The target is the single-stranded DNA-binding protein of Alphaproteobacteria.

Target sequence: MTNIVILNGNLGADPEVRNTGNGNRVANFSLATSRPRYADGSIVRDENGRAEQDTEWHRVVAFNGQAKSAEKCVKGMKVLVIGRNKTQKWTDKEGVTRYTTEVIAEKIEFQAWPKRVNDAGGANDPDDEIPF

Starting binder sequence: GRSPEELFNDLFMALFENGSLWQELMGRATPEEQFEVYSALAEAFDRALARGELTLEAVVEEAKRILRERR

Backbone model:
Amino acid sequence: MTNIVILNGNLGADPEVRNTGNGNRVANFSLATSRPRYADGSIVRDENGRAEQDTEWHRVVAFNGQAKSAEKCVKGMKVLVIGRNKTQKWTDKEGVTRYTTEVIAEKIEFQAWPKRVNDAGGANDPDDEIPF
Amino acid sequence: GRSPEELFNDLFMALFENGSLWQELMGRATPEEQFEVYSALAEAFDRALARGELTLEAVVEEAKRILRERR
């Protein structure tokens, strides 16, 4: 039985990372994927003539080697994620049943860095932008 | 011999397929707490592996203990 998710998108924020006592790592991050909205083979445009976007947010969780890759990512970085969906059913404090769907990463591949970093200290030499 | 990372992935896959054990951990976890559950499972795996007691139930019970310790 097959459960494969392929995402190519941009991180919404820096990843959260945790290390275990024996060096196992866990990371999570949000990933945005967008595509132009189409009607009758044409891009739908807003009143300013810009293409309307259909944006989907994905919650990605990564372990071990994939968590190490995630740790290298920053807000706005474009990555390819290959993984699988896992939906968790949970009950909130008010007794309401809720569902959270995450992508469990099996591969993370760096695609592009953010155009620029506003922090002057983050204006590092080009070596920091080398793909992994 | 499978690597520790391969054993971890195998265990996690087996846990995902065991709805009862999974719900014991995730059934009341908010999205923020779900990340802490993943972290606790990674730690519990290491502890269970070190003790030679690498079973789904042993890892789940250890993860619950770790989550109580972290509160």

Every structure and binding outcome described here comes from computation, not from experiment.

## Step 1: positions 30 and 42

Changing binder threonine 30 to serine and alanine 42 to leucine makes computed binding go up, and this variant becomes the incumbent, the best design so far and the basis for further changes. In helix 3, Ala42 only grazes the target, whereas the longer leucine rests against target strand residues Asn24, Arg25 and Val26. Loop residue 30 meets the target's Trp90 either way, and binder Phe16 loses a backbone hydrogen bond to target Lys86. Fuller packing at 42 is a plausible cause, though neither change is tested alone.

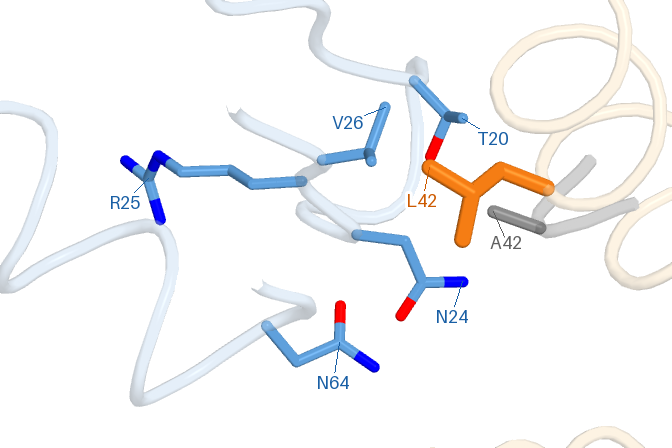
Alanine 42 to leucine, with the old side chain gray, the new one orange, and target residues, including Asn24, Arg25 and Val26, blue. These views use one predicted model apiece and draw its polar contacts as dashes; the description keeps to bonds found in a majority of the models.

## Step 2: positions 13, 39 and 43

With methionine 13 to glutamate, serine 39 to aspartate and glutamate 43 to valine, computed binding goes up, and all three changes are carried forward. In helix 1, Glu13 turns a glancing contact with the target's Arg84 into a salt bridge. In helix 3, residue 39 stays against target Arg18 and residue 43 still skims target Thr20. Binder Tyr38 gains a hydrogen bond to target Gln88 as Met26 loses its hold there. Placing acids beside arginines may account for the gain.

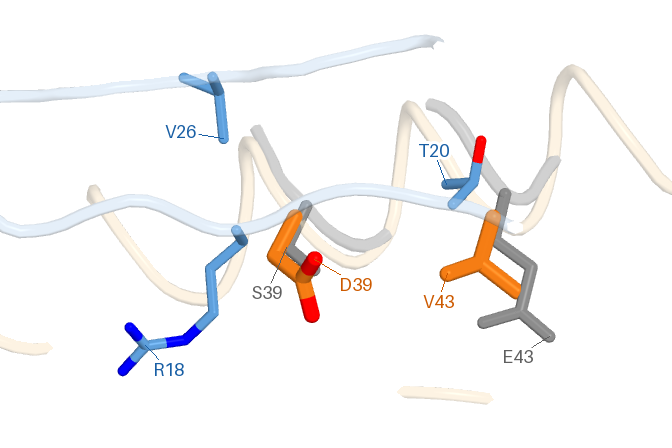
Serine 39 to aspartate and glutamate 43 to valine, with target Arg18, Thr20 and Val26.

## Step 3: positions 8, 15 and 16

Helix 1 takes phenylalanine 8 to tyrosine, leucine 15 to isoleucine and phenylalanine 16 to histidine, and computed binding goes down sharply. The variant cannot be placed reliably on the target. In the incumbent, Phe8 lies against target Phe63 and Phe16 against target Arg84, Lys86 and Ile104, while Leu15 makes no lasting contact. More polar rings may suit these partly hydrophobic surfaces poorly.

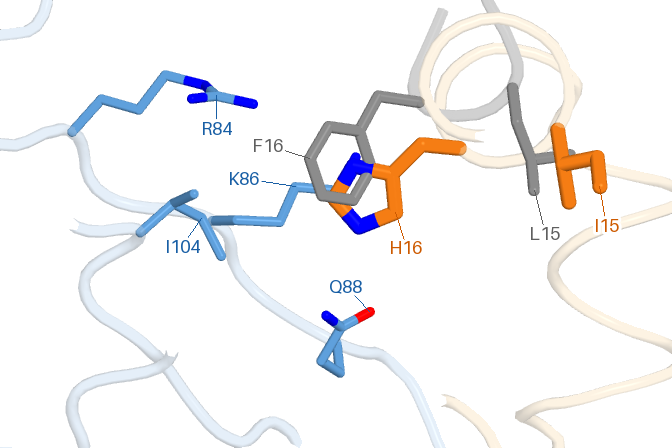
Phenylalanine 16 to histidine and leucine 15 to isoleucine, with target Arg84, Lys86 and Ile104.

## Step 4: positions 35 and 39

After phenylalanine 35 to aspartate and aspartate 39 to alanine, computed binding goes far down, leaving no dependable model of the complex. The incumbent's Phe35, in helix 3, spans target Glu16 to Arg18 and Val26 to Asn28. A short acid probably cannot cover that patch and may be repelled by Glu16, while alanine removes the negative charge beside target Arg18.

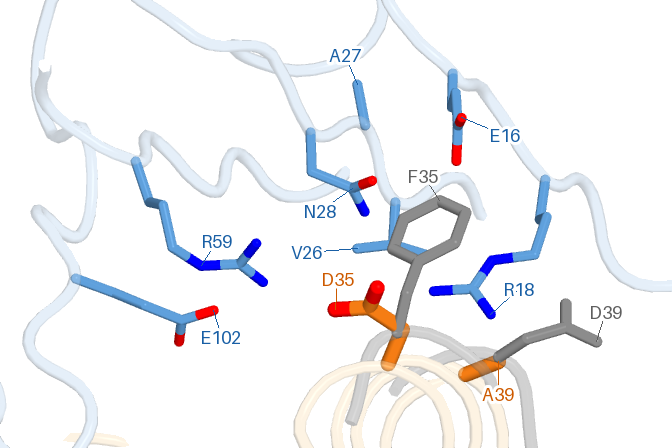
Phenylalanine 35 to aspartate and aspartate 39 to alanine, near target Glu16, Arg18 and Val26.

## Step 5: positions 35 and 39

Phenylalanine 35 to tyrosine is paired with aspartate 39 to tryptophan. Computed binding goes down steeply, and the binder's position becomes uncertain. Both original side chains touch the target's Arg18, so enlarging them together could crowd that site as well as remove a complementary charge.

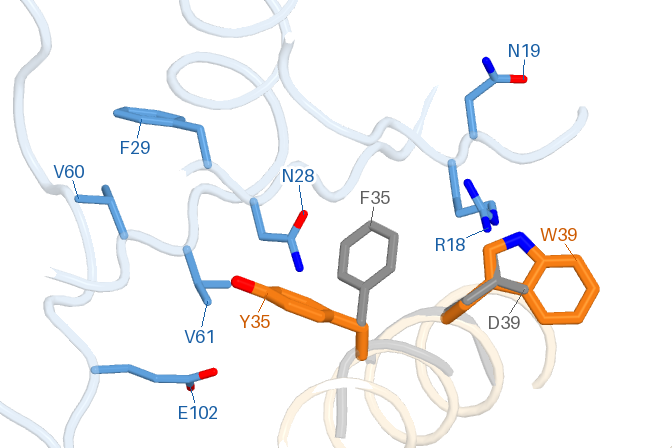
Phenylalanine 35 to tyrosine and aspartate 39 to tryptophan, laid onto the incumbent's pose near target Arg18, Asn28 and Val61.

## Step 6: positions 20, 35 and 42

Serine 20 to proline, phenylalanine 35 to histidine and leucine 42 to isoleucine together send computed binding far down. No trustworthy arrangement emerges. Binder Ser20 has no steady partner on the target, but proline could disturb helix 2. Phe35 and Leu42 both rest on target Val26, and a smaller, polar ring and a side chain branched near the backbone may fit there less well.

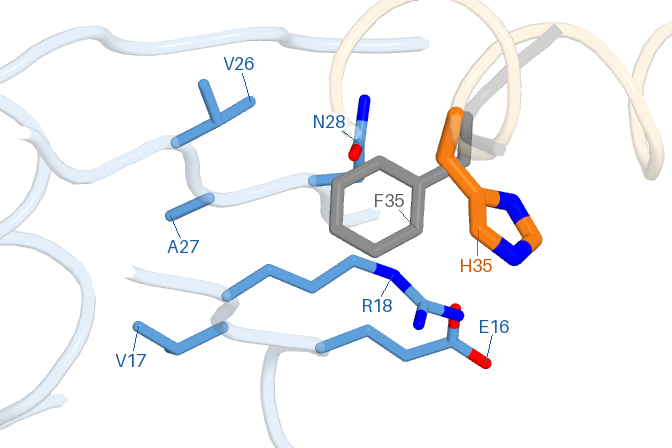
Phenylalanine 35 to histidine, with target Glu16 to Arg18 and Val26 to Asn28.

## Step 7: positions 5 and 35

When the changes are glutamate 5 to aspartate and phenylalanine 35 to methionine, computed binding goes down. The shorter Asp5 in helix 1 scarcely reaches target Asn64, against which glutamate rests. Met35 keeps most of the ring's partners but loses target Val17, and binder Asp46 no longer packs against target Thr20. A flexible hydrophobic chain seems to be a partial substitute for the ring, although either change could cause the decline.

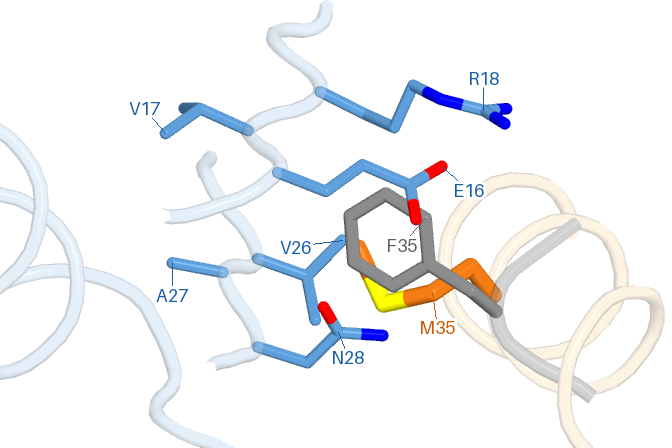
Phenylalanine 35 to methionine, among target residues including Val17, Arg18 and Val26.

## Step 8: positions 27, 35 and 46

This step changes glycine 27, phenylalanine 35 and aspartate 46 each to glutamate, and computed binding goes down heavily, with no reliable placement. In the incumbent, loop residue Gly27 shares a backbone hydrogen bond with target Thr91, and Asp46 in helix 3 hydrogen-bonds to target Thr20, Asn22 and Asn24. Glutamate might restrict the loop, bury a charge at 35 or overreach at 46.

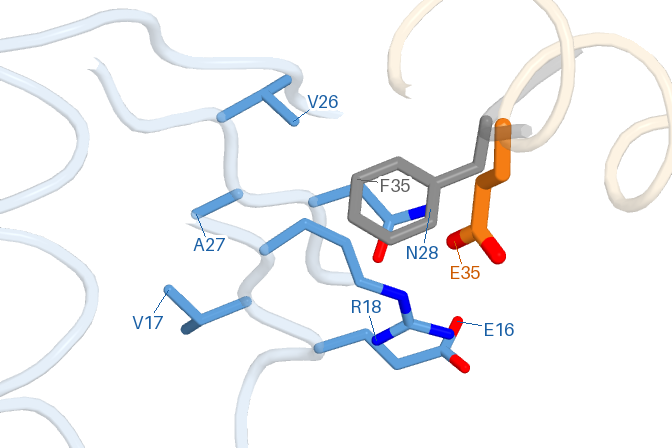
Phenylalanine 35 to glutamate, laid onto the incumbent's pose beside target Glu16, Arg18 and Val26.

## Step 9: positions 8, 35 and 45

With phenylalanine 8 to isoleucine, phenylalanine 35 to tyrosine and phenylalanine 45 to valine, computed binding goes far down. The complex is too uncertain to show new contacts. The binder gives up the ring that meets target Phe63 and adds a hydroxyl at the closely surrounded position 35. Its Phe45 only brushes target Asn24, so any cost there may involve the binder's own packing.

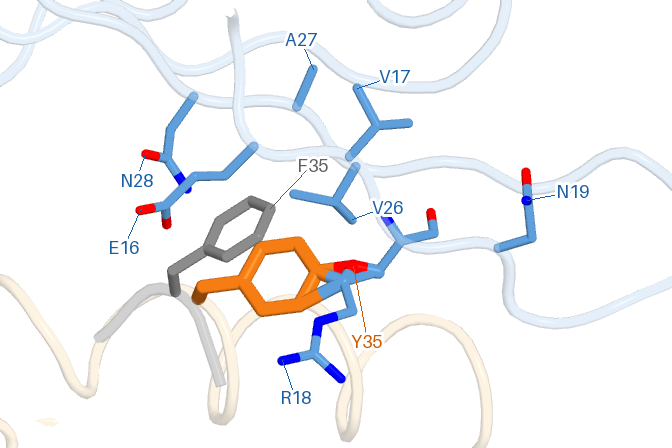
Phenylalanine 35 to tyrosine, with target Glu16 to Asn19 and Val26 to Asn28.

## Step 10: positions 28 and 34

Arginine 28 to glycine is paired with glutamine 34 to histidine. Computed binding goes up sharply, and both changes enter the incumbent. In helix 3, Gln34 rests only on target Gln88, whereas His34 also reaches target Thr100 and hydrogen-bonds to Glu102. Its ring offers both a flat surface and a hydrogen-bond donor. In the loop, Gly28 lightly touches target Gln88 to Thr91, a longer stretch than arginine does.

Helix 1 also gains contacts: binder Pro4, Phe8 and Asn9 engage target Asn22, Asn24 and Asn64, respectively. Meanwhile, binder Trp22 and Tyr38 lose contacts with target Gln88, and Gly27 loses its bond to target Thr91. This suggests that the binder settles somewhat differently, an effect to which either change may contribute.

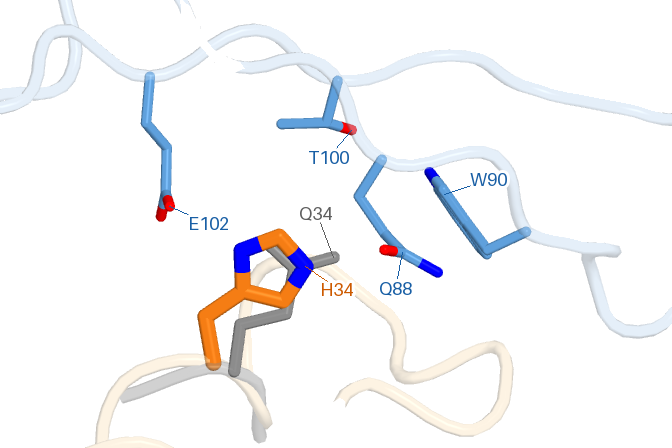
Glutamine 34 to histidine, with target Gln88, Trp90, Thr100 and Glu102.

## Step 11: positions 22 and 42

Tryptophan 22 to tyrosine and leucine 42 to alanine take computed binding far down, and no credible pose remains. The incumbent's Trp22, in helix 2, leans on target Lys86, while Leu42 covers target Thr20 and Asn24 to Val26. Both replacements are smaller, so lost packing is the likely cost, in keeping with step 1.

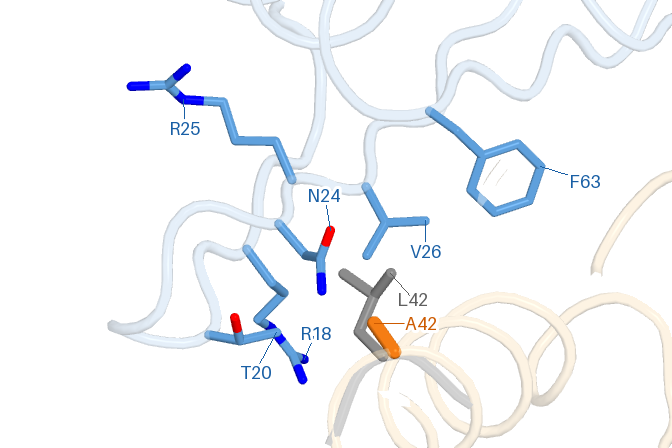
Leucine 42 to alanine, near target Thr20, Asn24, Arg25 and Val26.

## Step 12: positions 5, 17 and 42

Following glutamate 5 to aspartate, glutamate 17 to glutamine and leucine 42 to phenylalanine, computed binding goes down steeply. Asp5 still meets target Asn64, and residue 17 loses a faint contact with target Arg84. Phe42 keeps leucine's partners and adds target Phe63 and Asn64, yet the helix 1 contacts gained in step 10 disappear. The larger ring may take up room that helix 1 needs.

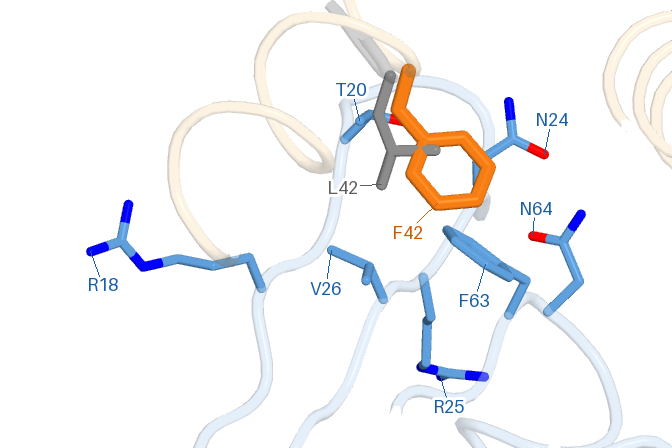
Leucine 42 to phenylalanine, near target Asn24, Val26, Phe63 and Asn64.

## Step 13: positions 5, 13 and 31

The binder receives glutamate 5 to serine, glutamate 13 to tryptophan and proline 31 to tryptophan, and computed binding goes far down. Ser5 stays against target Asn64. Trp13 trades the salt bridge for packing with target Arg84, Ile104 and Glu106, and Trp31, at the start of helix 3, exchanges target Trp90 for Arg59. The helix 1 contacts from step 10 are again lost. Added bulk apparently fails to repay the interactions it replaces.

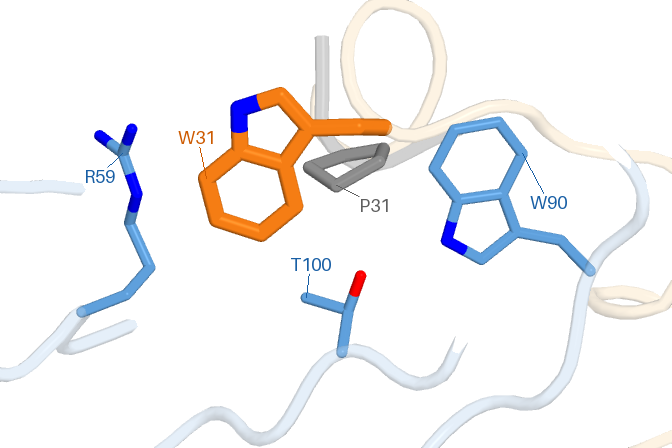
Proline 31 to tryptophan, with target Arg59, Trp90 and Thr100.

## Step 14: positions 17, 30 and 36

With glutamate 17 to arginine, serine 30 to alanine and glutamate 36 to glycine, computed binding goes down heavily and the pose becomes unreliable. The incumbent's contacts explain little: Ser30 lies against target Trp90, but the glutamates merely graze target Arg84 and Arg18. Repulsion between binder Arg17 and target Arg84 is possible, as is a loosening of helix 3 by glycine.

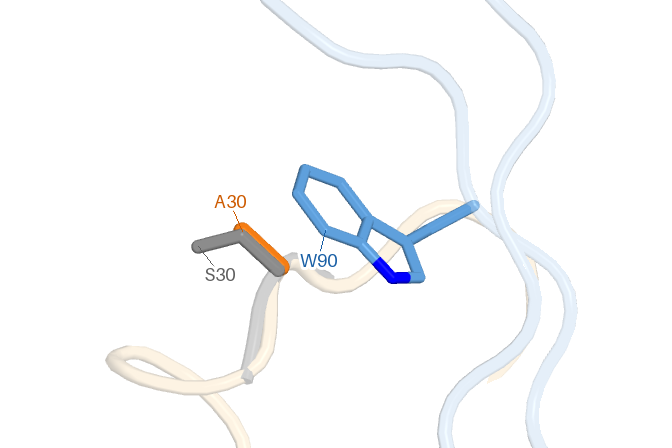
Serine 30 to alanine, beside target Trp90.

## Step 15: positions 5, 13 and 23

Glutamate 5 to arginine, glutamate 13 to lysine and glutamine 23 to isoleucine bring computed binding down. Arg5 retains the contact with target Asn64, but the positive Lys13 cannot pair with target Arg84. In helix 2, Ile23 lacks the amide with which glutamine hydrogen-bonds to the backbone of target Lys89. Either lost polar link could contribute.

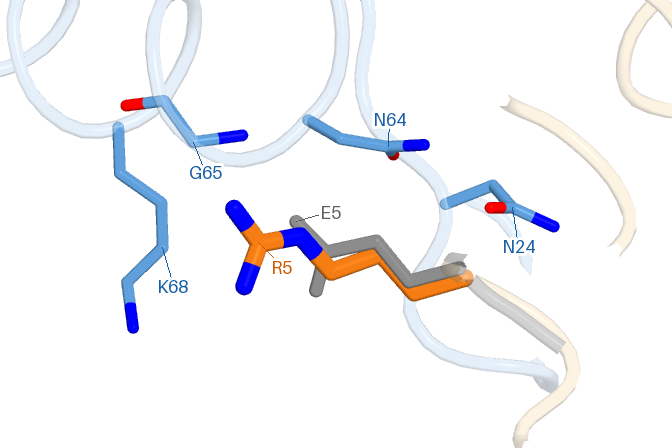
Glutamate 5 to arginine, with target Asn24, Asn64, Gly65 and Lys68.

## Step 16: positions 16 and 35

On changing phenylalanine 16 to glutamate and phenylalanine 35 to tyrosine, computed binding goes far down. Tyr35 keeps the ring's contacts and adds hydrogen bonds to the backbone of target Val17 and Arg18. The binder's Glu16 forms a salt bridge with target Arg84 but leaves Ile104, and the helix 1 contacts from step 10 vanish. The new polar bonds seem unable to offset the lost packing.

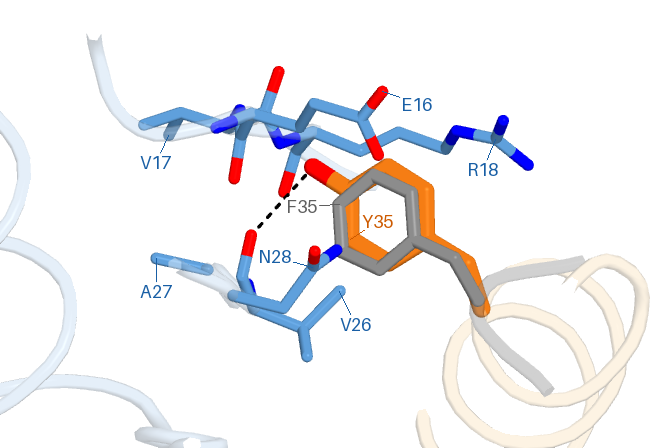
Phenylalanine 35 to tyrosine, among target residues including Val17, Arg18 and Asn28.

## Step 17: positions 12 and 42

Phenylalanine 12 to isoleucine accompanies leucine 42 to proline, and computed binding goes down sharply, without a dependable pose. The incumbent's Phe12, in helix 1, bridges target Phe63 and Ile104, a span that isoleucine may not cover. Proline probably distorts helix 3 as well as forfeiting leucine's packing around target Val26.

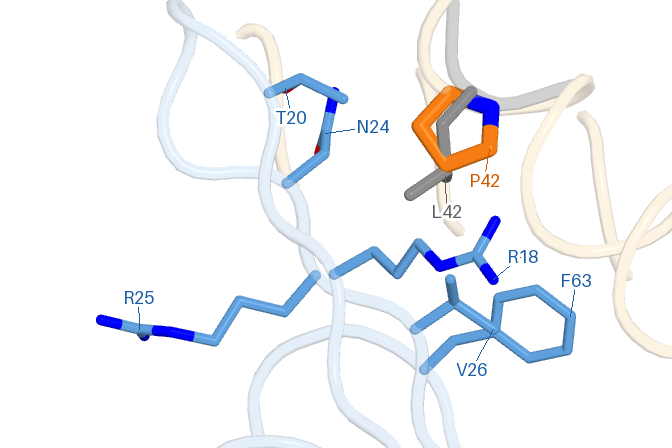
Leucine 42 to proline, near target Thr20, Asn24, Arg25 and Val26.

## Step 18: positions 34 and 43

Histidine 34 to arginine and valine 43 to glutamate send computed binding far down. Arg34 forms a salt bridge with target Glu102 but loses Thr100, while residue 43 still only skims target Thr20. Binder Pro4 leaves target Asn22, although Met26 and Pro31 gain contacts. Histidine's compact shape may matter more than charge pairing, but a cost from Glu43 cannot be excluded.

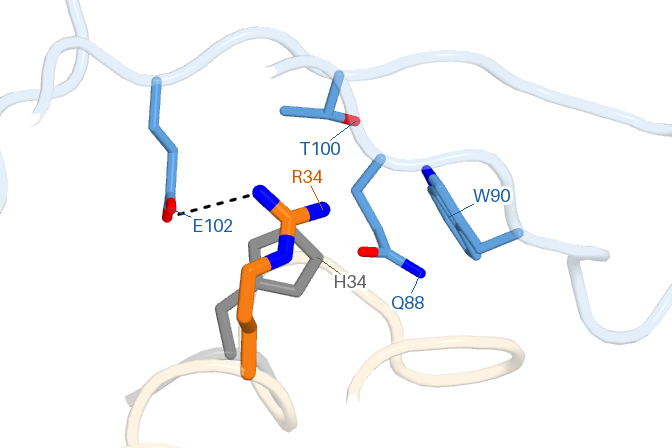
Histidine 34 to arginine, with target Gln88, Trp90, Thr100 and Glu102.

## What the predictions favor

The best design is the incumbent from step 10, which combines the changes of steps 1, 2 and 10. Its computed binding is far above that of the start, and its interface is predicted with confidence.

Final binder sequence: GRSPEELFNDLFEALFENGSLWQELMGGASPEEHFEVYDALLVAFDRALARGELTLEAVVEEAKRILRERR

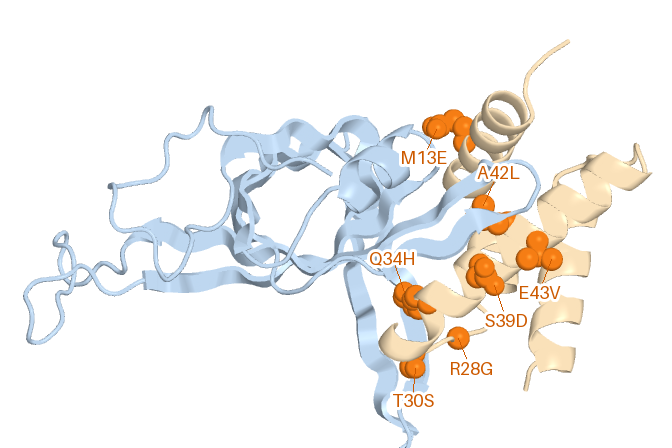
The final complex, with the target pale blue, the binder pale orange and the side chains that differ from the start as orange spheres.

The predictions favor a binder that covers the target's strands with well-fitted hydrophobic side chains, although every step combines changes and single preferences remain inferences. In helix 1, Phe8, Phe12 and Phe16 together cover target Phe63, Ile104 and Lys86. In helix 3, Phe35 spans the patch around target Val17 and Val26, Tyr38 lies over target Val61 and Phe63, and the medium-sized Leu42 fills the space by target Asn24. The compact Ser30 and Pro31 sit against target Trp90.

Around these, the models favor matched polar partners: Glu13 and Asp39 for salt bridges with target Arg84 and Arg18, His34 for target Thr100 and Glu102, Gln23 for the backbone of target Lys89, and Asp46 for target Thr20 and Asn22. They disfavor variants that replace the interface phenylalanines, shrink or enlarge residue 42, introduce proline into a helix or remove the acid at 13. An added contact is no assurance of higher predicted binding, particularly when helix 1 loses its hold on target Asn22, Asn24 and Asn64.